# Fitting a minibinder to a ribosomal protein S18 acetyltransferase

A tryptophan sits on a strand of the target, with small hydrophobic residues beside it and arginines around the edges of the site. The target is ribosomal protein S18-alanine N-acetyltransferase from an Acidimicrobiales bacterium, possibly one domain of it, and the binder has 69 residues in three helices. Every structure and binding effect described here is predicted by computation rather than measured.

Target: MMAQPDPSGQPVQVVVAPMRTKDLRGVLRIEEAVFPQPWSHRLFVEELSQRKTRAYRAAWVGRQIVGFAGQMFIDDESHVNNIAVDPGWQHRGLGAALLLDLVRTGLARGARHLTLEVRVGNKAALALYRTFGMAPVGVRPNYYPATGEDALIMWARDIDSDSYAERLEAVEASLPADLAVTSRR

Starting binder: MLSEEEILELFKESDLSEEQLLSAYKSQLEAYREYYKKKGEPFTPEIVKRFEKDFKYILRVYRRYRKEQ

The two are predicted to dock like this:
């Protein structure tokens, strides 16, 4: 008997949970694969220690970290510091799932507005941020040293409104059916 | 800077009002000010004018988009 069961058709179980210092090996593997100027281990440790003004989340499939996202709070503003997905897991809706979890985490922390900076050439990220209702507000020329590329500054306002809650529900409903996402606090 | 058509495309899924866009720019100016303060560099009127020029360009594209709605 050589036939093996085919597990196809079952959703991939994704758990999004607080990032911990012990997770940093898996986080840094992705950071180094995705960003031209990756953060150091020390910088991540410093960020994680600032619990009153930071919230960092990791996405898991089984025992493997497949993505992460982090934010800083200034008054009622969430400033997204990073969103990264393992290259082998990209284009499967994990970016949207991570940003959705990050926005909801920010709302629970009293955020009313969302902002980020993005490379103007990062079309996938721009498309993602559009689905979250983010709009351009400014440009920083030559902001990314590795590419000399401009940064686009984007904002979403009143993310605690009923209309934005409807947007978040629509984004969640549009996640690929083959992802089953669970958020843990 | 992105072209007008590229900026217009970024507004298509946004329901941001002009009041919200102007408020976002005010918040962004404070973020710029804080960034320069942390760097120990002056946030001069010349720098403010540069950011304002970029925002006025974006605002013009936004107003065009809203008229087409």

The tryptophan is W155, and binder helix 2 lies against it and the neighboring R157. Helix 1 covers the target's P136 and R130, while helix 3 reaches V137 and G138. Each design is compared with the parent sequence, the best so far. Changes always refer to the binder.

## Design 1

A24S + S27I + Y35D, all in helix 2, is predicted to bind more tightly and becomes the parent sequence. S24 hydrogen-bonds to the target's R157, while I27 gives up polar links to E77 and R157 and sets a hydrophobic side chain against W155. D35 turns an aromatic contact with R140 into a salt bridge. Any of these could contribute.

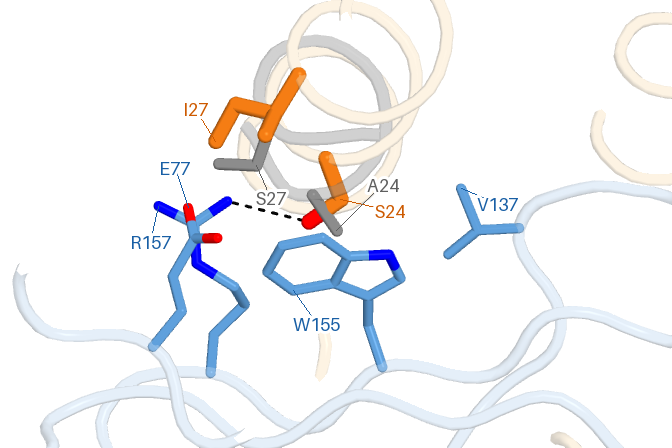
A24S and S27I near E77, V137, W155 and R157, with old side chains gray, new ones orange and target residues blue. These views use one predicted model apiece and draw its polar contacts as dashes; some don't hold up in repeat predictions, and the text doesn't count them.

## Design 2

L10I + L16M + D35E + R66K ranks about the same, so the parent sequence stays. I10 in helix 1 still covers the target's P136 and M154, M16 in the following loop adds A135 and W155, and E35 keeps the R140 salt bridge. Position 66 lies off the interface. Binder S24 loses its hydrogen bond to R157, perhaps offsetting any gain.

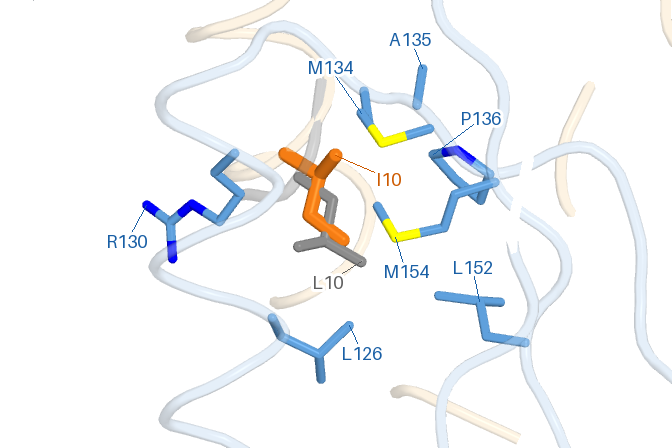
L10I among target residues L126, R130, P136 and M154.

## Design 3

E13A + S23D + R50Q + D54N is expected to enhance affinity and is carried forward. D23 converts a hydrogen bond with the target's R157 into a salt bridge, a plausible source of the gain. A13 in helix 1 gives up the R130 salt bridge but keeps its backbone hydrogen bond to R167. In helix 3, Q50 grazes P141 and N54 stays against V139.

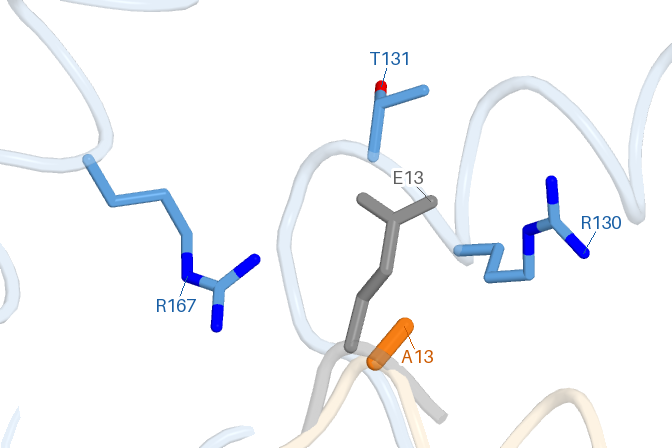
E13A beside the target's R130, T131 and R167.

## Design 4

M1F + I27V + N54H ranks worse and is dropped. F1 spreads over the target's V120, V139 and L152 but loses a backbone hydrogen bond to D150. H54 adds P141, and the smaller V27 still meets W155. Binder D23 and S24 both lose their polar links to R157, which may outweigh the added coverage.

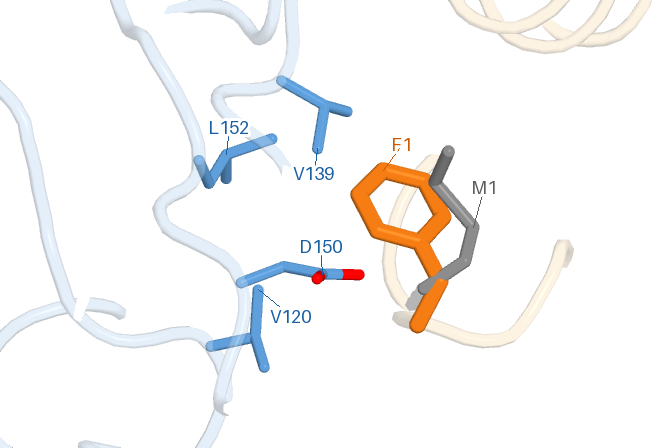
M1F with the target's V120, V139, D150 and L152.

## Design 5

E6R + Q50L + F55M is predicted to bind much more weakly and is set aside. In helix 1, R6 replaces a salt bridge to the target's K123 with a nearby like charge. L50 settles against P141, and M55, like the phenylalanine before it, only skims V137. Charge repulsion may matter, as may the loss of the bridge from binder D23 to R157.

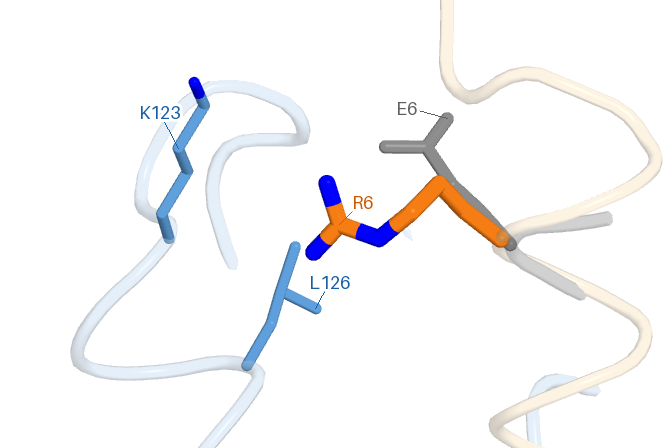
E6R next to the target's K123 and L126.

## Design 6

M1G + E6Q + L8K + Y25H is computed to be neutral, leaving the parent sequence in place. G1 and Q6 let go of the target's V139, D150 and K123, and position 8 remains off the interface. H25 in helix 2 gains a hydrogen bond to the V137 backbone. The N-terminal contacts seem dispensable, or at least replaceable.

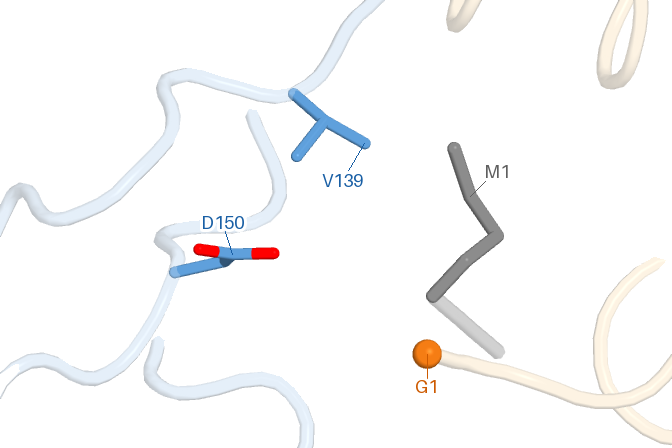
M1G near the target's V139 and D150.

## Design 7

F11W + S24N + Q50M + F55Y ranks far worse and is discarded. The complex cannot be modelled reliably, so the new contacts are unknown. In the parent sequence, F11 of helix 1 rests on the target's A135 and P136, and S24 fits against V137 and W155. Larger side chains may crowd either spot.

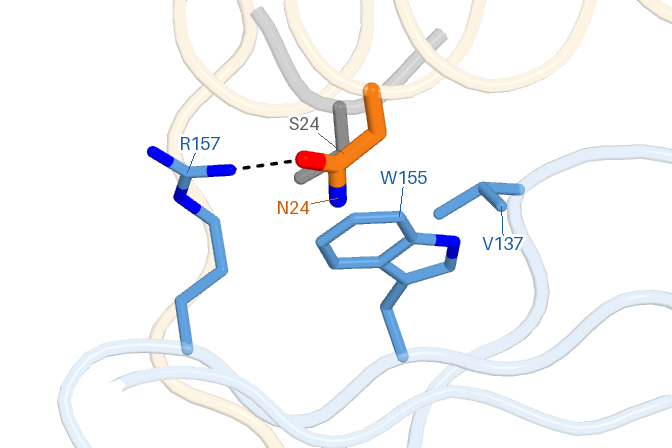
S24N with the target's V137, W155 and R157.

## Design 8

M1K + L10R + Q20R + D35F is computed to be strongly unfavorable and is rejected. No dependable binding arrangement emerges. Arginines replace L10, near the target's R130, and Q20 of helix 2, near R157, while F35 cannot form a salt bridge with R140. Added positive charge probably suits this basic surface poorly.

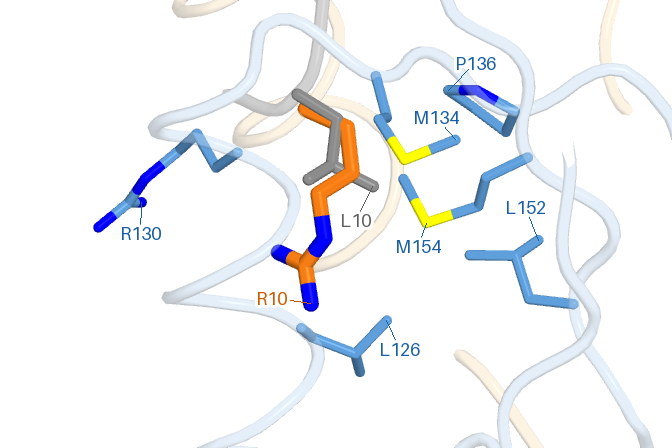
L10R among the target's L126, R130, P136 and M154.

## Design 9

A13E + D23S + S24I + D35Y is expected to reduce affinity, and the parent sequence stands. E13 gains a salt bridge to the target's R167, but S23 and Y35 forfeit those to R157 and R140. I24 touches V137, W155 and R157 without serine's hydrogen bond. Helix 2's lost polar contacts are a likely cost.

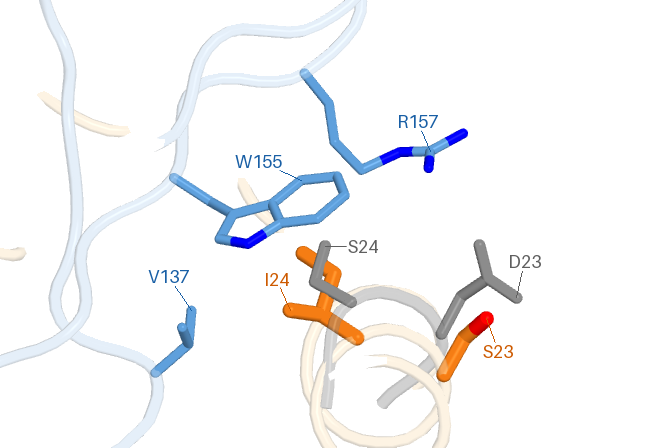
S24I and D23S facing the target's V137, W155 and R157.

## Design 10

With L10Q + D15E + S24Y + I27N, the binder ranks far worse and is not kept. Its placement is too uncertain to read contacts from. Polar amides replace the hydrophobic groups that met the target's P136 and W155, and a large ring replaces the small S24, any of which could disturb the fit. Loop residue D15 had only brushed R167.

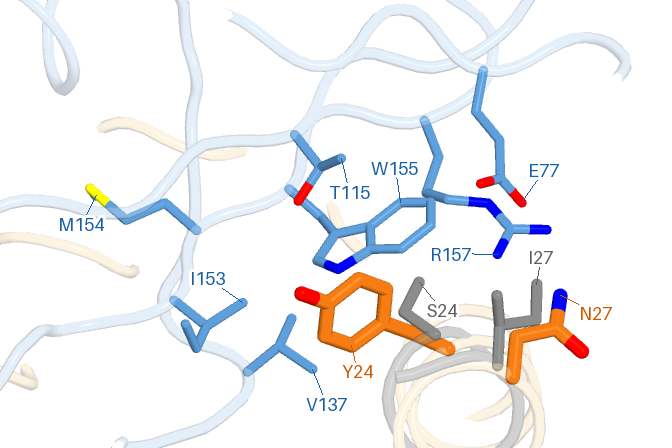
S24Y and I27N, laid onto the parent's pose, near the target's E77, V137, W155 and R157.

## Design 11

L10T + A13P + D23E + Y25E is predicted to bind far more weakly and goes no further. The model gives no trustworthy complex. Proline may distort the end of helix 1, where the A13 backbone bonded to the target's R167. T10 offers P136 less hydrophobic surface, and the effects of the glutamates in helix 2 cannot be separated out.

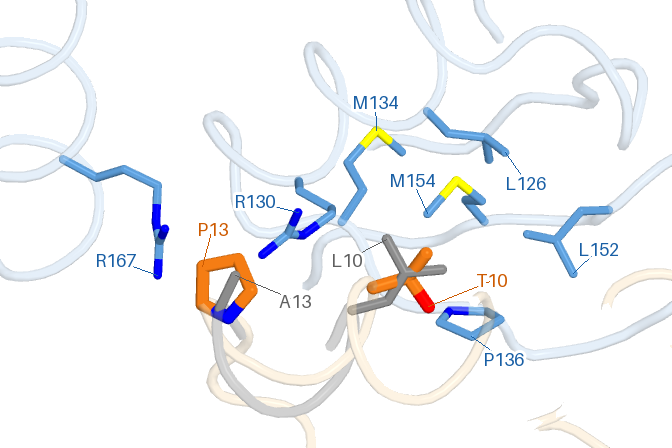
L10T and A13P with the target's R130, P136, M154 and R167.

## Design 12

L10F + D23S + S24Y + D35Y is expected to reduce affinity sharply and is dropped. F10 adds the target's L126 to its contacts, and Y24 lies across V137, W155 and R157. As in design 9, however, the salt bridges to R157 and R140 disappear. Extra aromatic surface does not seem to make up for them.

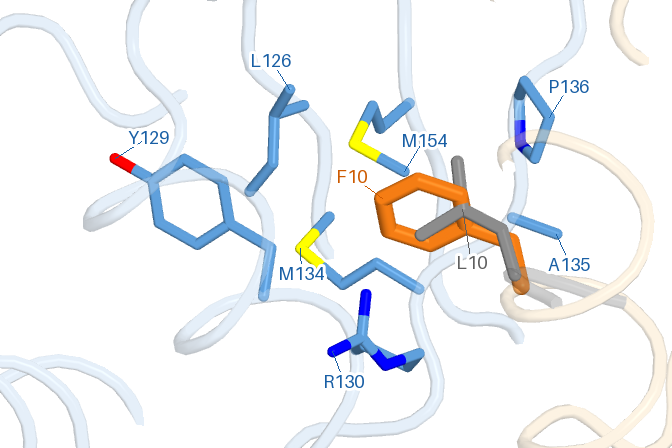
L10F among the target's L126, Y129, R130, P136 and M154.

## Design 13

L2I + I7L + L10S + Q28M ranks level with the parent sequence, which is retained. S10 hydrogen-bonds to the target's R130, and L7 moves onto P136, perhaps compensating for the missing leucine. I2 keeps L152 but loses V120. In helix 2, M28 trades the hydrogen bond to W155 for contact with G138.

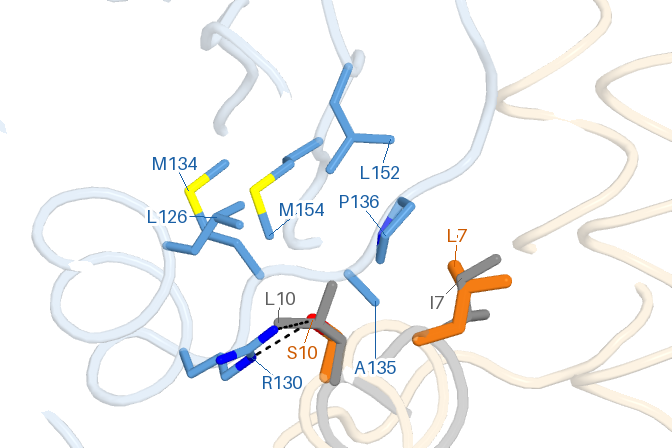
L10S and I7L near the target's R130, A135, P136 and M154.

## Design 14

M1Q + F11K + A13L + L16M is computed to be highly unfavorable and is discarded. With no reliable structure, the cause is uncertain. Design 6 tolerates losing M1 and design 2 tolerates M16, which points toward the other changes. K11 puts a charge where a ring covered the target's A135 and P136, and L13 adds bulk near R130.

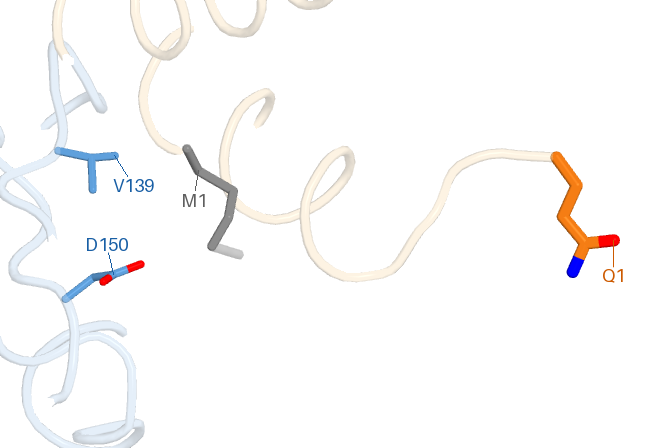
M1Q, laid onto the parent's pose, by the target's V139 and D150.

## Design 15

E9D + Y25K + Q28S + R66K ranks better and becomes the parent sequence. In helix 1, E9 hardly reached the target's R130, whereas D9 makes a salt bridge and a backbone hydrogen bond with it. S28 keeps the hydrogen bond to W155, K25 just grazes V137, and K66 stays clear. Binder F51 now lies on G138, V139 and I153, possibly because the smaller residue at 28 leaves room.

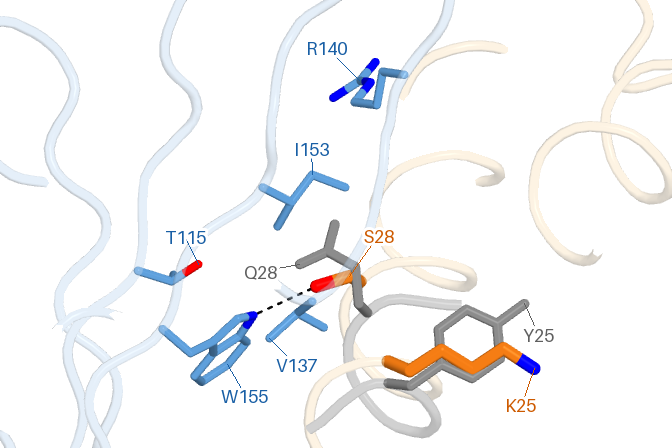
Q28S and Y25K with the target's V137, R140, I153 and W155.

## Design 16

L16Y + S24W + F51I is predicted to bind much more weakly and is rejected. The binder finds no convincing position. Tryptophan is probably too large for the space S24 occupies beside the target's W155. Y16 also adds bulk near A135 and R157, while I51 removes helix 3's ring from V139 and I153.

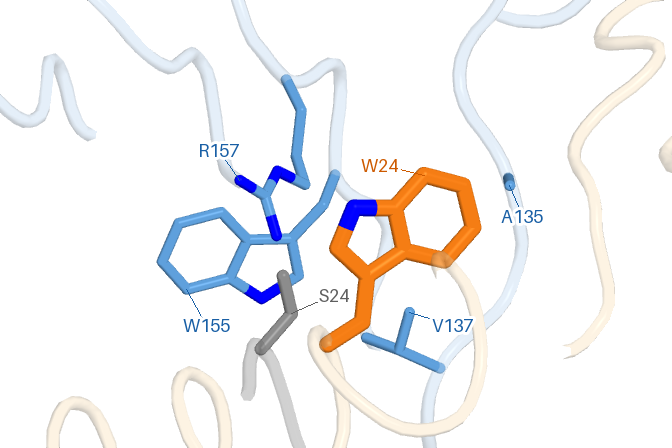
S24W beside the target's A135, V137, W155 and R157.

## Design 17

E6M + D35G + F55L ranks far worse and is not adopted. The binder shifts, M6 cannot pair with the target's K123, and G35 loses the R140 salt bridge. Glycine may also loosen helix 2. L55 only skims V137, as F55 did, so its contacts explain little.

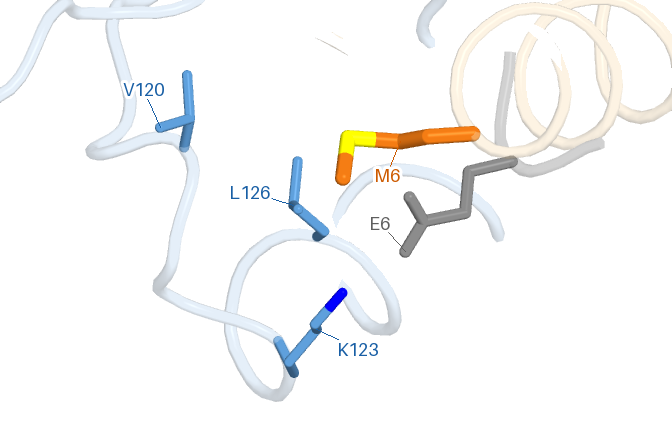
E6M near the target's V120, K123 and L126.

## Design 18

E6M + D35E + Q50L is expected to leave affinity about unchanged, so the parent sequence remains. M6 again lacks the bridge to the target's K123, but E35 holds R140 and L50 rests on P141. Since E6M is tolerated here, design 17's decline more likely stems from D35G or F55L.

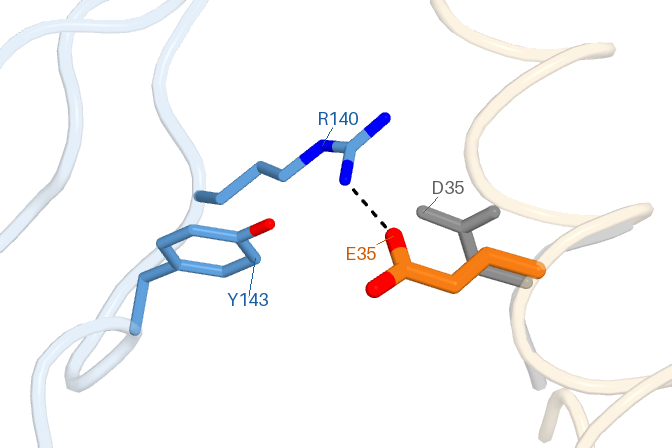
D35E with the target's R140 and Y143.

## What the predictions favor

The best overall is design 15, which includes the changes from designs 1 and 3. It ranks far better than the starting binder, and its interface is predicted with confidence.

Final binder: MLSEEEILDLFKASDLSEEQLLDSKKISLEAYREDYKKKGEPFTPEIVKQFEKNFKYILRVYRRYKKEQ

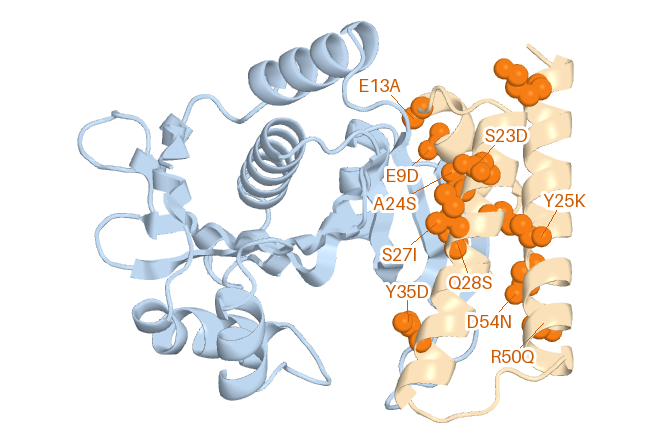
The final complex, with the target pale blue, the binder pale orange and side chains that differ from the start as orange spheres.

The predictions favor acidic side chains facing the target's arginines: binder D9 at R130, D15 at R167, D23 at R157, and aspartate or glutamate at position 35 for R140. The bridge from E6 to K123 appears less important.

Around the target's W155, they favor a small residue at binder position 24, a hydrophobic I27 and a hydrogen-bonding S28. Binder L10 and F11 cover P136, although position 10 accepts isoleucine, or serine in a design that also carries L7. F51 covers V139 and I153.

The patterns to avoid are inferred from changes made in groups. They are bulk at position 24, loss of the acids at 23 or 35, and new positive charge facing the target's basic residues. Every design replacing F11 or F55 also ranks far worse, although F55's light contact with the target does not explain why.